# Substitutions in a helical minibinder against a YtkA-like domain

Target, a YtkA-like domain-containing protein from Campylobacterota: MKTLAKIFFTLLLGATLVQAAFSKDAKFRTTTVHITADKPLTTGSNTIIVTIKKNGKLITDAKVALKAFMPAMPGMPAMSSKANATNIGSGKYKATVNLAMSGTWQLHIFITPKKGKRSRVKTTLNF

Starting binder, 65 residues: DDDEEEAEFERTQERGFADPNITPEQIRELKELHMREWASFGVSPAVAERLWQMVLQGKEAYQQQ

Co-folded model of the target and the binder:
């Protein structure tokens, strides 16, 4: 019993340590984003990291902003949440986005590189 | 162009249920915009259609008051 419990605990812990609790990829033209969170998405504040590449190379010098939009539904008005991401290096940008209810959110990832035009990657967040 | 269509979509989400004079042609145009906007976020036509049916439920309830 003790030996079986140790094996189970070790395997479970190891599996959880090698993966983000939430992960999703999105792209537009040659720009790709990898979205991760350490915790499953929930109602309220969610801290996410967006990793951005263009033509396969990390984009390390951009200004990044997020907008989450939930269209109106019966009994609920449309909802919008905006956040500026902090550049944490290595093409990673960290933001806290408020998601006031579960469902399908439209996510805009606005990317303004140091040199060049602002662009946008669109995807969804579901929970 | 994409920014303008997005802004129009979001405006319709805030005001579309309150327009007492909306015509069937305008409703069809709103549906076309809805389907295009959700597709731009990677949403399947089946899911976007289901979301549209929820929009219609809200519109119908508003117009019956």
């Amino acid at each position: 019993m003790k030996t079986l419990a140790k094996i189970f605990f070790t395997l479970l812990l190891g599996a959880t340590l090698v993966q983000a609790a939430f992960s999703k990829d999105a792209k537009f033209r040659t720009t790709t984003v990898h979205i991760t969170a350490d915790k499953p998405l929930t109602t309220g504040s969610n801290t996410i990291i967006v990793t951005i590449k263009k033509n396969g190379k990390l984009i390390t010098d951009a200004k990044v902003a997020l907008k989450a939009f939930m269209p109106a539904m019966p009994g609920m008005p449309a909802m919008s949440s905006k956040a500026n991401a902090t550049n944490i290096g290595s093409g990673k940008y960290k933001a806290t986005v408020n998601l006031a209810m579960s469902g399908t959110w439209q996510l805009h990832i606005f990317i303004t590189p140091k040199k060049g035009k602002r662009s946008r990657v669109k995807t969804t967040l579901n929970f | 162009d994409d920014d303008e269509e997005e802004a129009e979509f979001e405006r319709t989400q805030e005001r579309g249920f309150a327009d007492p004079n909306i015509t069937p042609e305008q409703i069809r145009e709103l549906k076309e915009l809805h389907m295009r906007e959700w597709a731009s976020f990677g949403v399947s036509p089946a899911v976007a259609e289901r979301l549209w049916q929820m929009v219609l439920q809200g519109k119908e309830a508003y117009q019956q008051q």

The site combined a strand surface, including target Lys67, Phe69, Thr104 to His108 and Lys122 to Thr124, with a loop running through Pro71 to Gly75. Binder helix 1 reached from target Arg120 across Phe69 to that loop, helix 2 lay against the strands, and helix 3 met target Met73.

All structures and changes in binding were computed, not measured. Each design was made from the working design, the best so far, and compared with it.

## Helix 2 against the strands

Bottom line on Phe41Lys: poorer predicted binding. In the starting binder, the Phe41 ring on helix 2 rested against target Gln106, Leu107, His108, Lys122 and Thr123. The lysine variant could not be placed reliably on the target. It plausibly suffered from losing a broad, flat surface while bringing a positive charge near target Lys122.

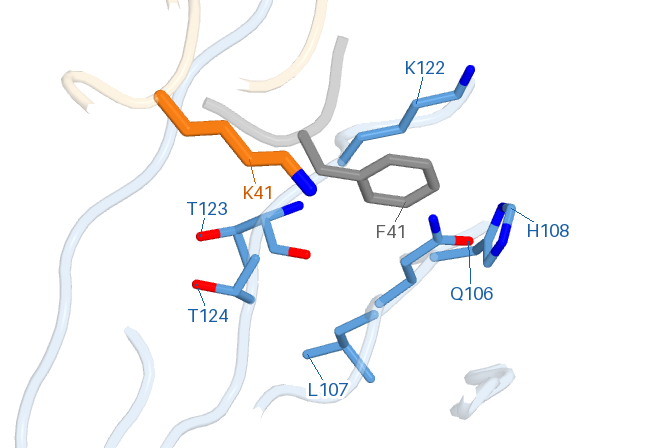
Binder Phe41Lys overlaid on the earlier pose, with the old side chain gray, the new one orange, and target residues including Gln106, His108 and Lys122 blue. Throughout, dashed lines are the polar contacts of just the one model drawn; the text follows the consensus of the predictions, so the two can differ.

Following Phe41Leu, the binder probably bound less tightly in the model. Leucine kept the hydrophobic character of the position, but no dependable binding arrangement emerged. Its smaller, branched side chain may have covered the target strands less well than a ring.

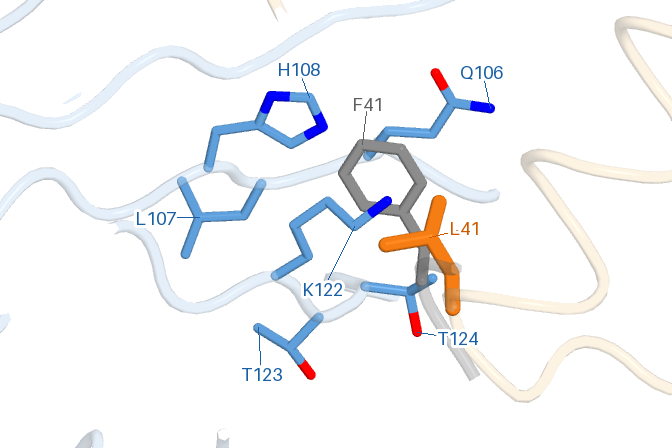
Binder Phe41Leu beside target Gln106, His108 and Lys122.

When it came to Phe41Asp, predicted binding got worse. A negative charge might have seemed a match for target Lys122, yet the binder's placement was uncertain. With both charges faring poorly, lost ring packing was the simpler inference. The starting sequence remained the working design.

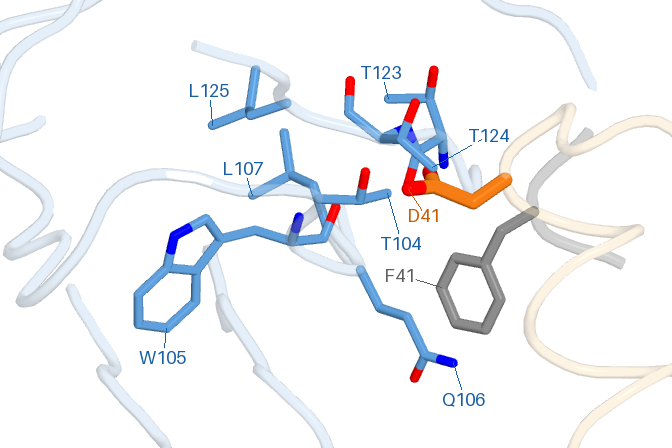
Binder Phe41Asp overlaid on the earlier pose, near target Gln106, Leu107 and Thr123.

## Helices 1 and 3 at the target loop

Gln13Trp on the target: a predicted improvement. On binder helix 1, Gln13 had leaned on target Phe69 and Pro71 and hydrogen-bonded to the Ala72 backbone. Tryptophan kept that bond without those packing contacts, while binder Phe17 gained contact with target Pro74. The benefit may therefore have come from how the helix sat against the loop. Gln13Trp was carried forward.

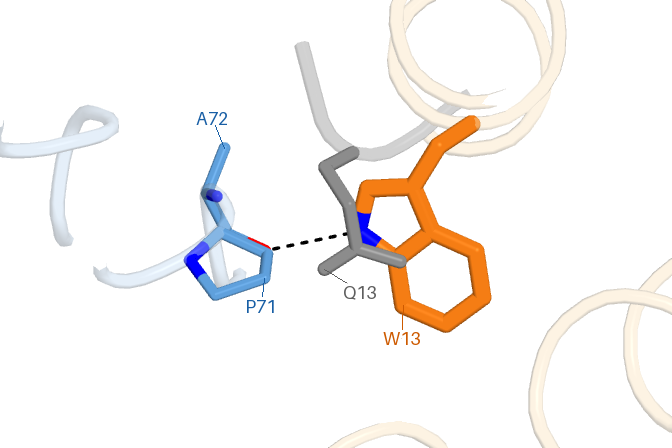
Binder Gln13Trp beside target Pro71 and Ala72, with the old binder overlaid on the new pose.

With Lys59Trp in place, predicted binding fell sharply. Binder Lys59, on helix 3, had only grazed target Pro74, and the tryptophan variant had no trustworthy placement. So slight a contact did not explain so large a loss, although the added bulk might have crowded the loop.

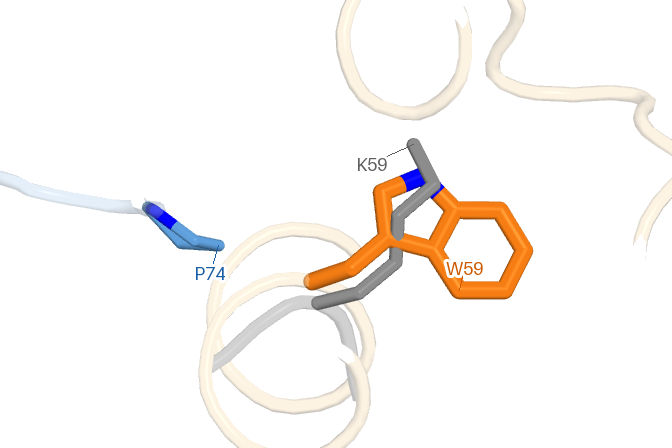
Binder Lys59Trp overlaid on the earlier pose, near target Pro74.

## Helices 1 and 2 across the strand surface

Where Glu10Asn + Phe41Lys was made, computed affinity dropped steeply. Binder Glu10 had formed a salt bridge with target Lys67 and lain against Phe69. Neutral asparagine could not supply that charge pair, and the ring at binder position 41 was gone too. The complex was poorly defined, and the share due to Glu10Asn could not be separated.

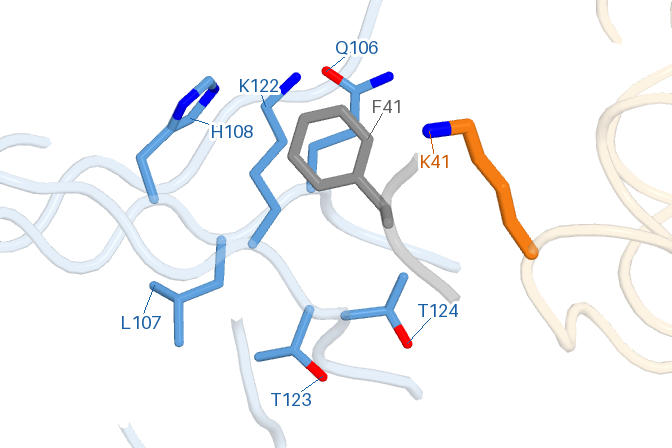
The binder's Phe41Lys substitution overlaid on the earlier pose, near target Gln106, His108 and Lys122.

Bottom line on Glu10Trp + Trp38Gln: much poorer predicted binding. Binder Trp38 had spanned target Pro71, Thr104, Gln106 and Thr124, linking loop and strands. This design gave up both that ring and the salt bridge to target Lys67, and could not be docked with confidence. A new tryptophan on helix 1 evidently did not compensate, though either substitution could have caused the loss.

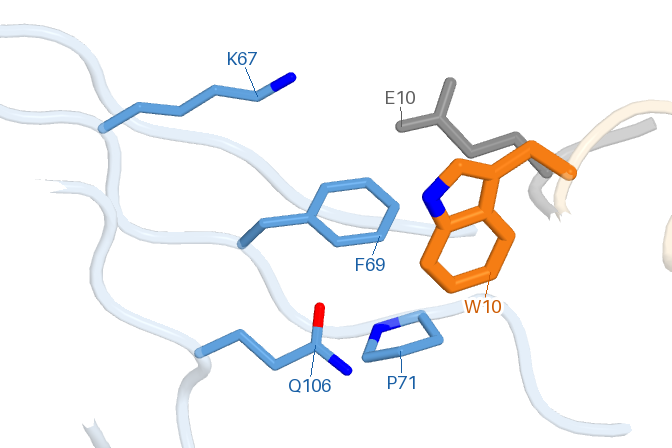
The binder's Glu10Trp substitution among target Lys67, Phe69, Pro71 and Gln106.

Following Phe41Ser, the binder was expected to bind far less tightly. In the working design, the ring lay across target Gln106, His108, Lys122 and Thr123. Small, polar serine presumably left much of that surface uncovered, but the modelled complex was too uncertain to show its contacts.

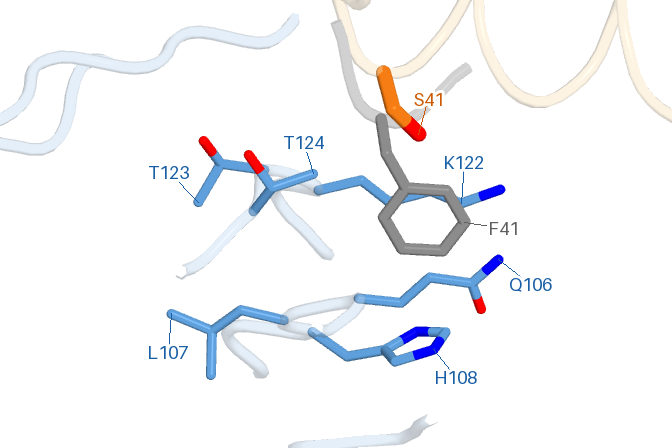
Binder Phe41Ser overlaid on the earlier pose, near target Gln106, His108 and Thr123.

As for Phe17Leu + Phe41Lys, predicted binding got much worse. Binder Phe17 had rested on target Met73 and Pro74, so this design removed aromatic rings from both loop and strand contacts. No reliable arrangement was found. Phe41Lys had already been unfavorable alone, leaving the effect of Phe17Leu unresolved.

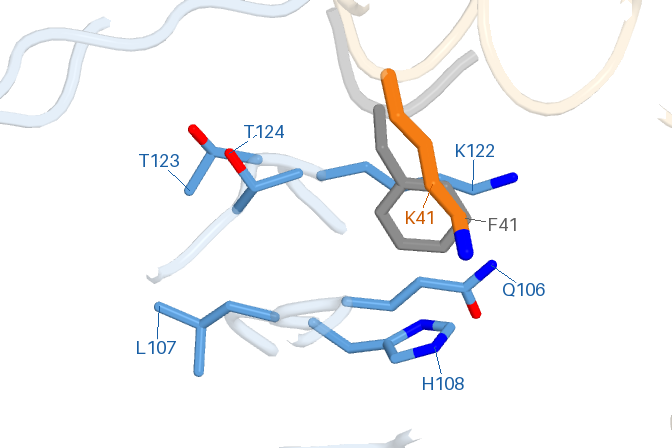
The binder's Phe41Lys substitution overlaid on the earlier pose, near target Leu107, His108 and Thr123.

Ser40Arg on the target: a large predicted impairment. Binder Ser40, on helix 2, had hydrogen-bonded to target Lys122. The arginine variant's position on the target was unclear. A long, positive side chain beside that lysine could have caused repulsion, crowding or both.

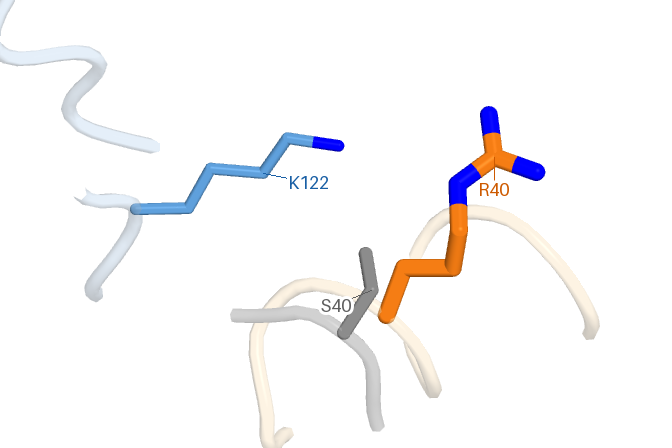
Binder Ser40Arg beside target Lys122.

With Phe41Trp in place, modelled binding fell a long way. Tryptophan preserved aromatic character, but the fit against target Gln106, His108, Lys122 and Thr123 gave way to an uncertain placement. The fused rings may have been too large for the space that phenylalanine occupied.

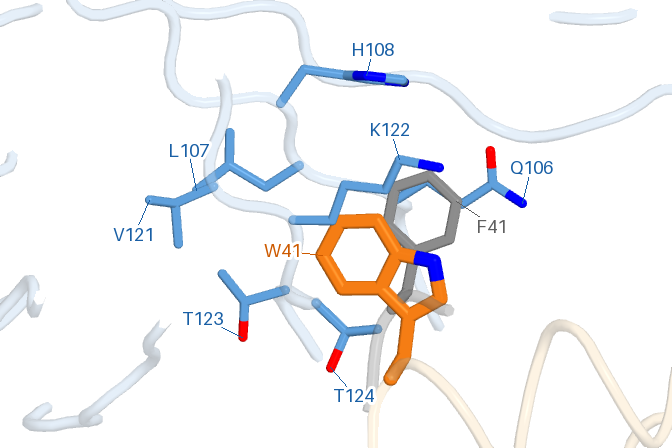
Binder Phe41Trp overlaid on the earlier pose, near target Gln106, His108 and Lys122.

Where Glu6Gln + Val43Ala was made, predicted affinity climbed. Binder Gln6 lay against target His108 as the glutamate had, and Ala43, in a binder loop, skimmed target Thr124 like the valine. Elsewhere, binder Asp3 gained a salt bridge to target Arg118, and binder Trp38 added contact with target Trp105. A small settling of the interface might have explained the gain, but neither substitution could be credited alone. Both entered the working design.

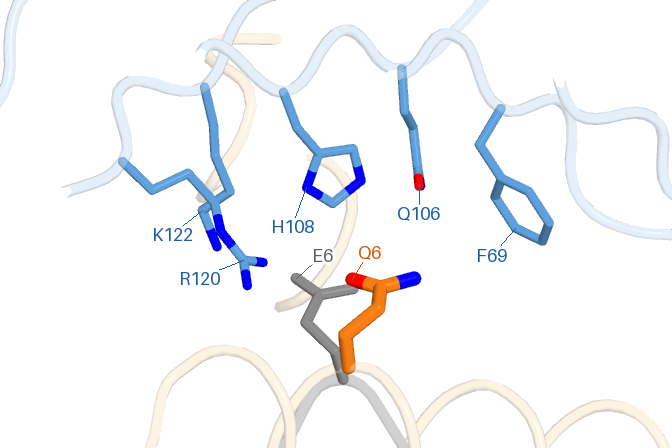
The binder's Glu6Gln substitution among target Phe69, His108, Arg120 and Lys122.

Bottom line on Trp38Glu: far poorer predicted binding. The binder's tryptophan had covered target Pro71, Thr104, Trp105, Gln106 and Thr124, whereas glutamate offered only a hydrogen bond to Gln106. That polar link apparently could not replace broad packing, and a charged group is generally costly to draw out of water.

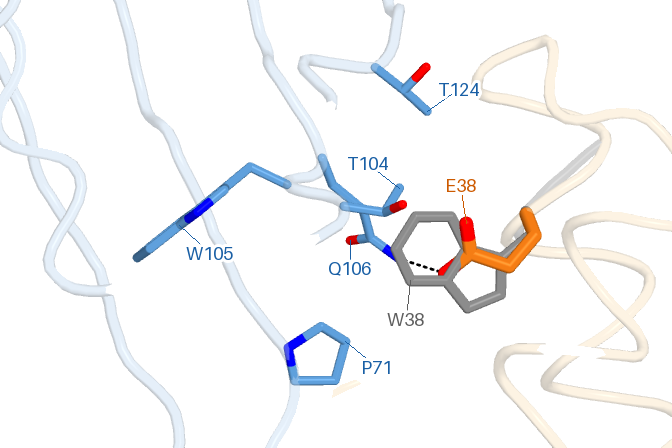
Binder Trp38Glu among target Pro71, Thr104, Trp105, Gln106 and Thr124.

Following Phe41Tyr, the binder was predicted to bind less tightly. Tyrosine retained most of the ring contacts and added hydrogen bonds to target Gln106 and His108. However, contact with target Leu107 disappeared, as did the salt bridge from binder Asp3 to target Arg118. Accommodating the hydroxyl may have shifted the ring at a cost the new bonds did not repay.

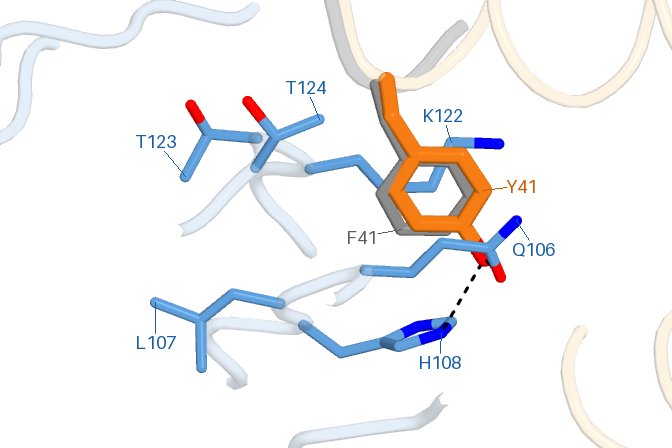
Binder Phe41Tyr beside target Gln106, Leu107 and His108.

## Helix 3 at the loop and contacts around target Lys122

When it came to Val55Arg, predicted binding stayed about where it was. On binder helix 3, arginine kept the valine's contact with target Met73 and added a hydrogen bond to the Ala72 backbone. Binder Gln6 also gained packing with target Phe69 and a hydrogen bond to His108. In exchange, the salt bridges to target Arg118 and Lys67 were lost, along with binder Phe17's contact with target Ala72. The changes seemed to cancel, and Val55 stayed.

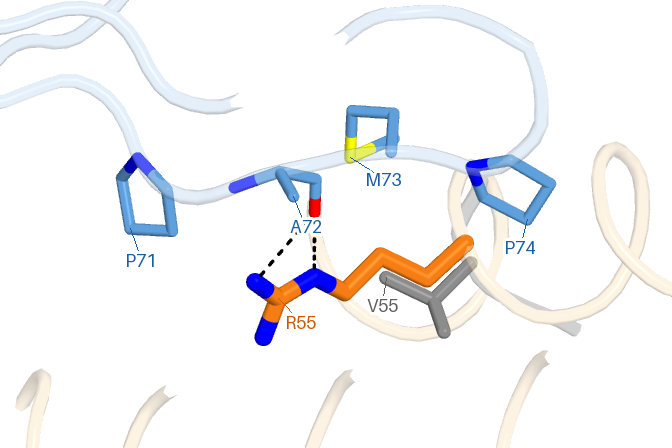
Binder Val55Arg along target Pro71, Ala72, Met73 and Pro74.

Ser40Asp on the target: roughly a wash in the prediction. The serine's hydrogen bond to target Lys122 became a glancing contact, with no salt bridge despite the opposite charges. That bond thus appeared dispensable, suggesting that arginine had been penalized for its size or charge. The working design kept Ser40.

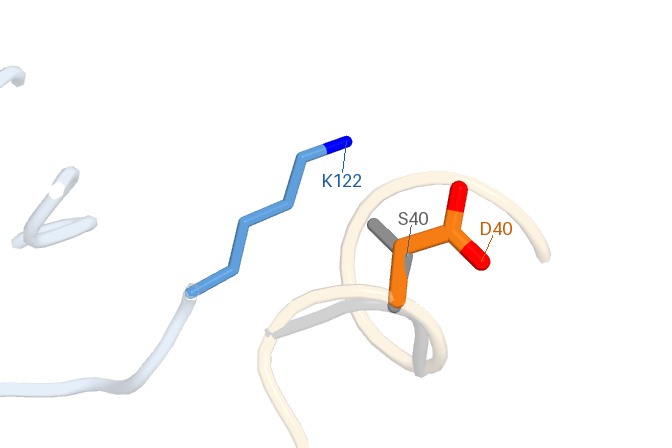
Binder Ser40Asp beside target Lys122.

With Asp3Gln + Phe41His in place, computed binding fell heavily. Binder Asp3 had paired with target Arg118 and Arg120, and glutamine removed its charge. Histidine put a smaller, more polar ring at binder position 41. The resulting complex was too uncertain to interpret, and neither substitution was tested alone.

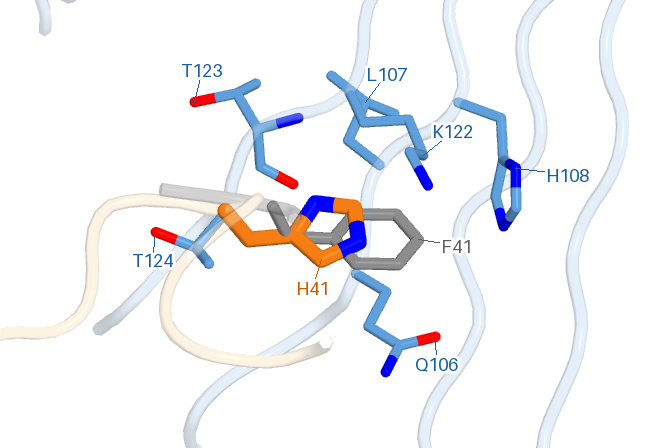
The binder's Phe41His substitution overlaid on the earlier pose, near target Gln106, His108 and Lys122.

Where Tyr62Leu was made, predicted affinity rose. Binder Tyr62, near the end of helix 3, had only brushed target Pro74, while leucine settled against it. The compact aliphatic side chain probably fitted the nonpolar proline ring more closely. Tyr62Leu joined the working design.

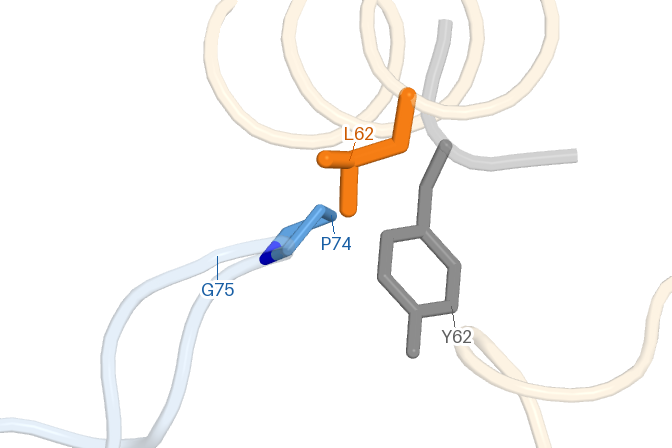
Binder Tyr62Leu beside target Pro74 and Gly75.

Bottom line on Glu5Asp + Phe41Gln: much weaker predicted binding. Binder Glu5 had formed a salt bridge with target Arg120, and aspartate kept the charge with less reach. Glutamine removed the ring from the target strands, and no credible placement emerged. Earlier designs made Phe41Gln the likelier cause, though this pair did not isolate it.

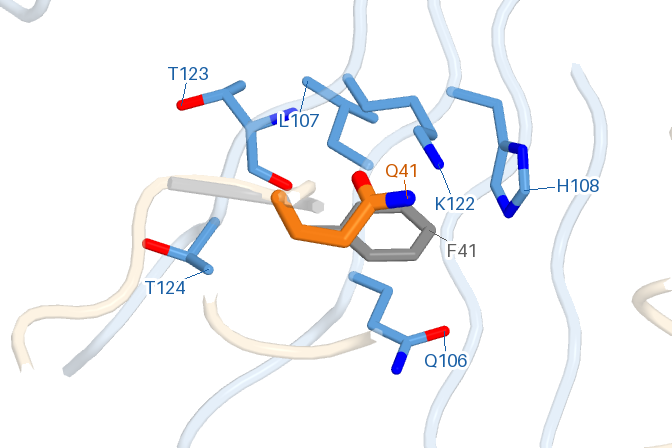
The binder's Phe41Gln substitution overlaid on the earlier pose, near target Gln106, Leu107 and His108.

## The whole interface

The best design carried Glu6Gln + Gln13Trp + Val43Ala + Tyr62Leu. It was predicted to bind far better than the starting sequence, with a confidently modelled interface.

Final binder: DDDEEQAEFERTWERGFADPNITPEQIRELKELHMREWASFGASPAVAERLWQMVLQGKEALQQQ

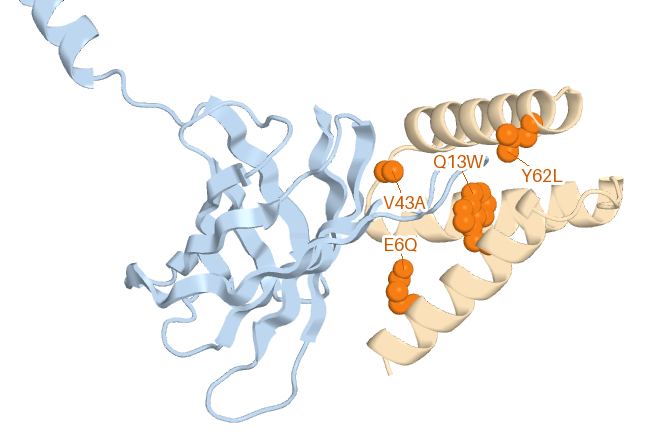
The final complex, with the target pale blue, the binder pale orange, and side chains that differ from the start as orange spheres.

On the target strands, the predictions favored two aromatic residues from binder helix 2. Phe41 covered target Gln106 to His108, Lys122 and Thr123, and no replacement matched it, including tyrosine and tryptophan, although the result for leucine was less certain. Binder Trp38 bridged target Pro71 and the strands, where its broad ring did far better than a hydrogen-bonding glutamate.

At the target loop, the favored binder had tryptophan at position 13, bonded to the backbone of target Ala72, and leucine at position 62, against target Pro74. Binder Phe9, Phe17, Met54 and Val55 supplied further nonpolar contact, with arginine tolerated at position 55. Glutamine at binder position 6 and alanine at 43 were favored as a pair. Acidic binder Asp2 and Glu5 met target Arg120, though their individual value was not established.

The predictions argued against tryptophan at binder position 59 and arginine at position 40, where the smaller serine and aspartate both served. Above all, they favored keeping the close fit of binder Trp38 and Phe41 over exchanging it for charge, bulk or extra hydrogen bonds.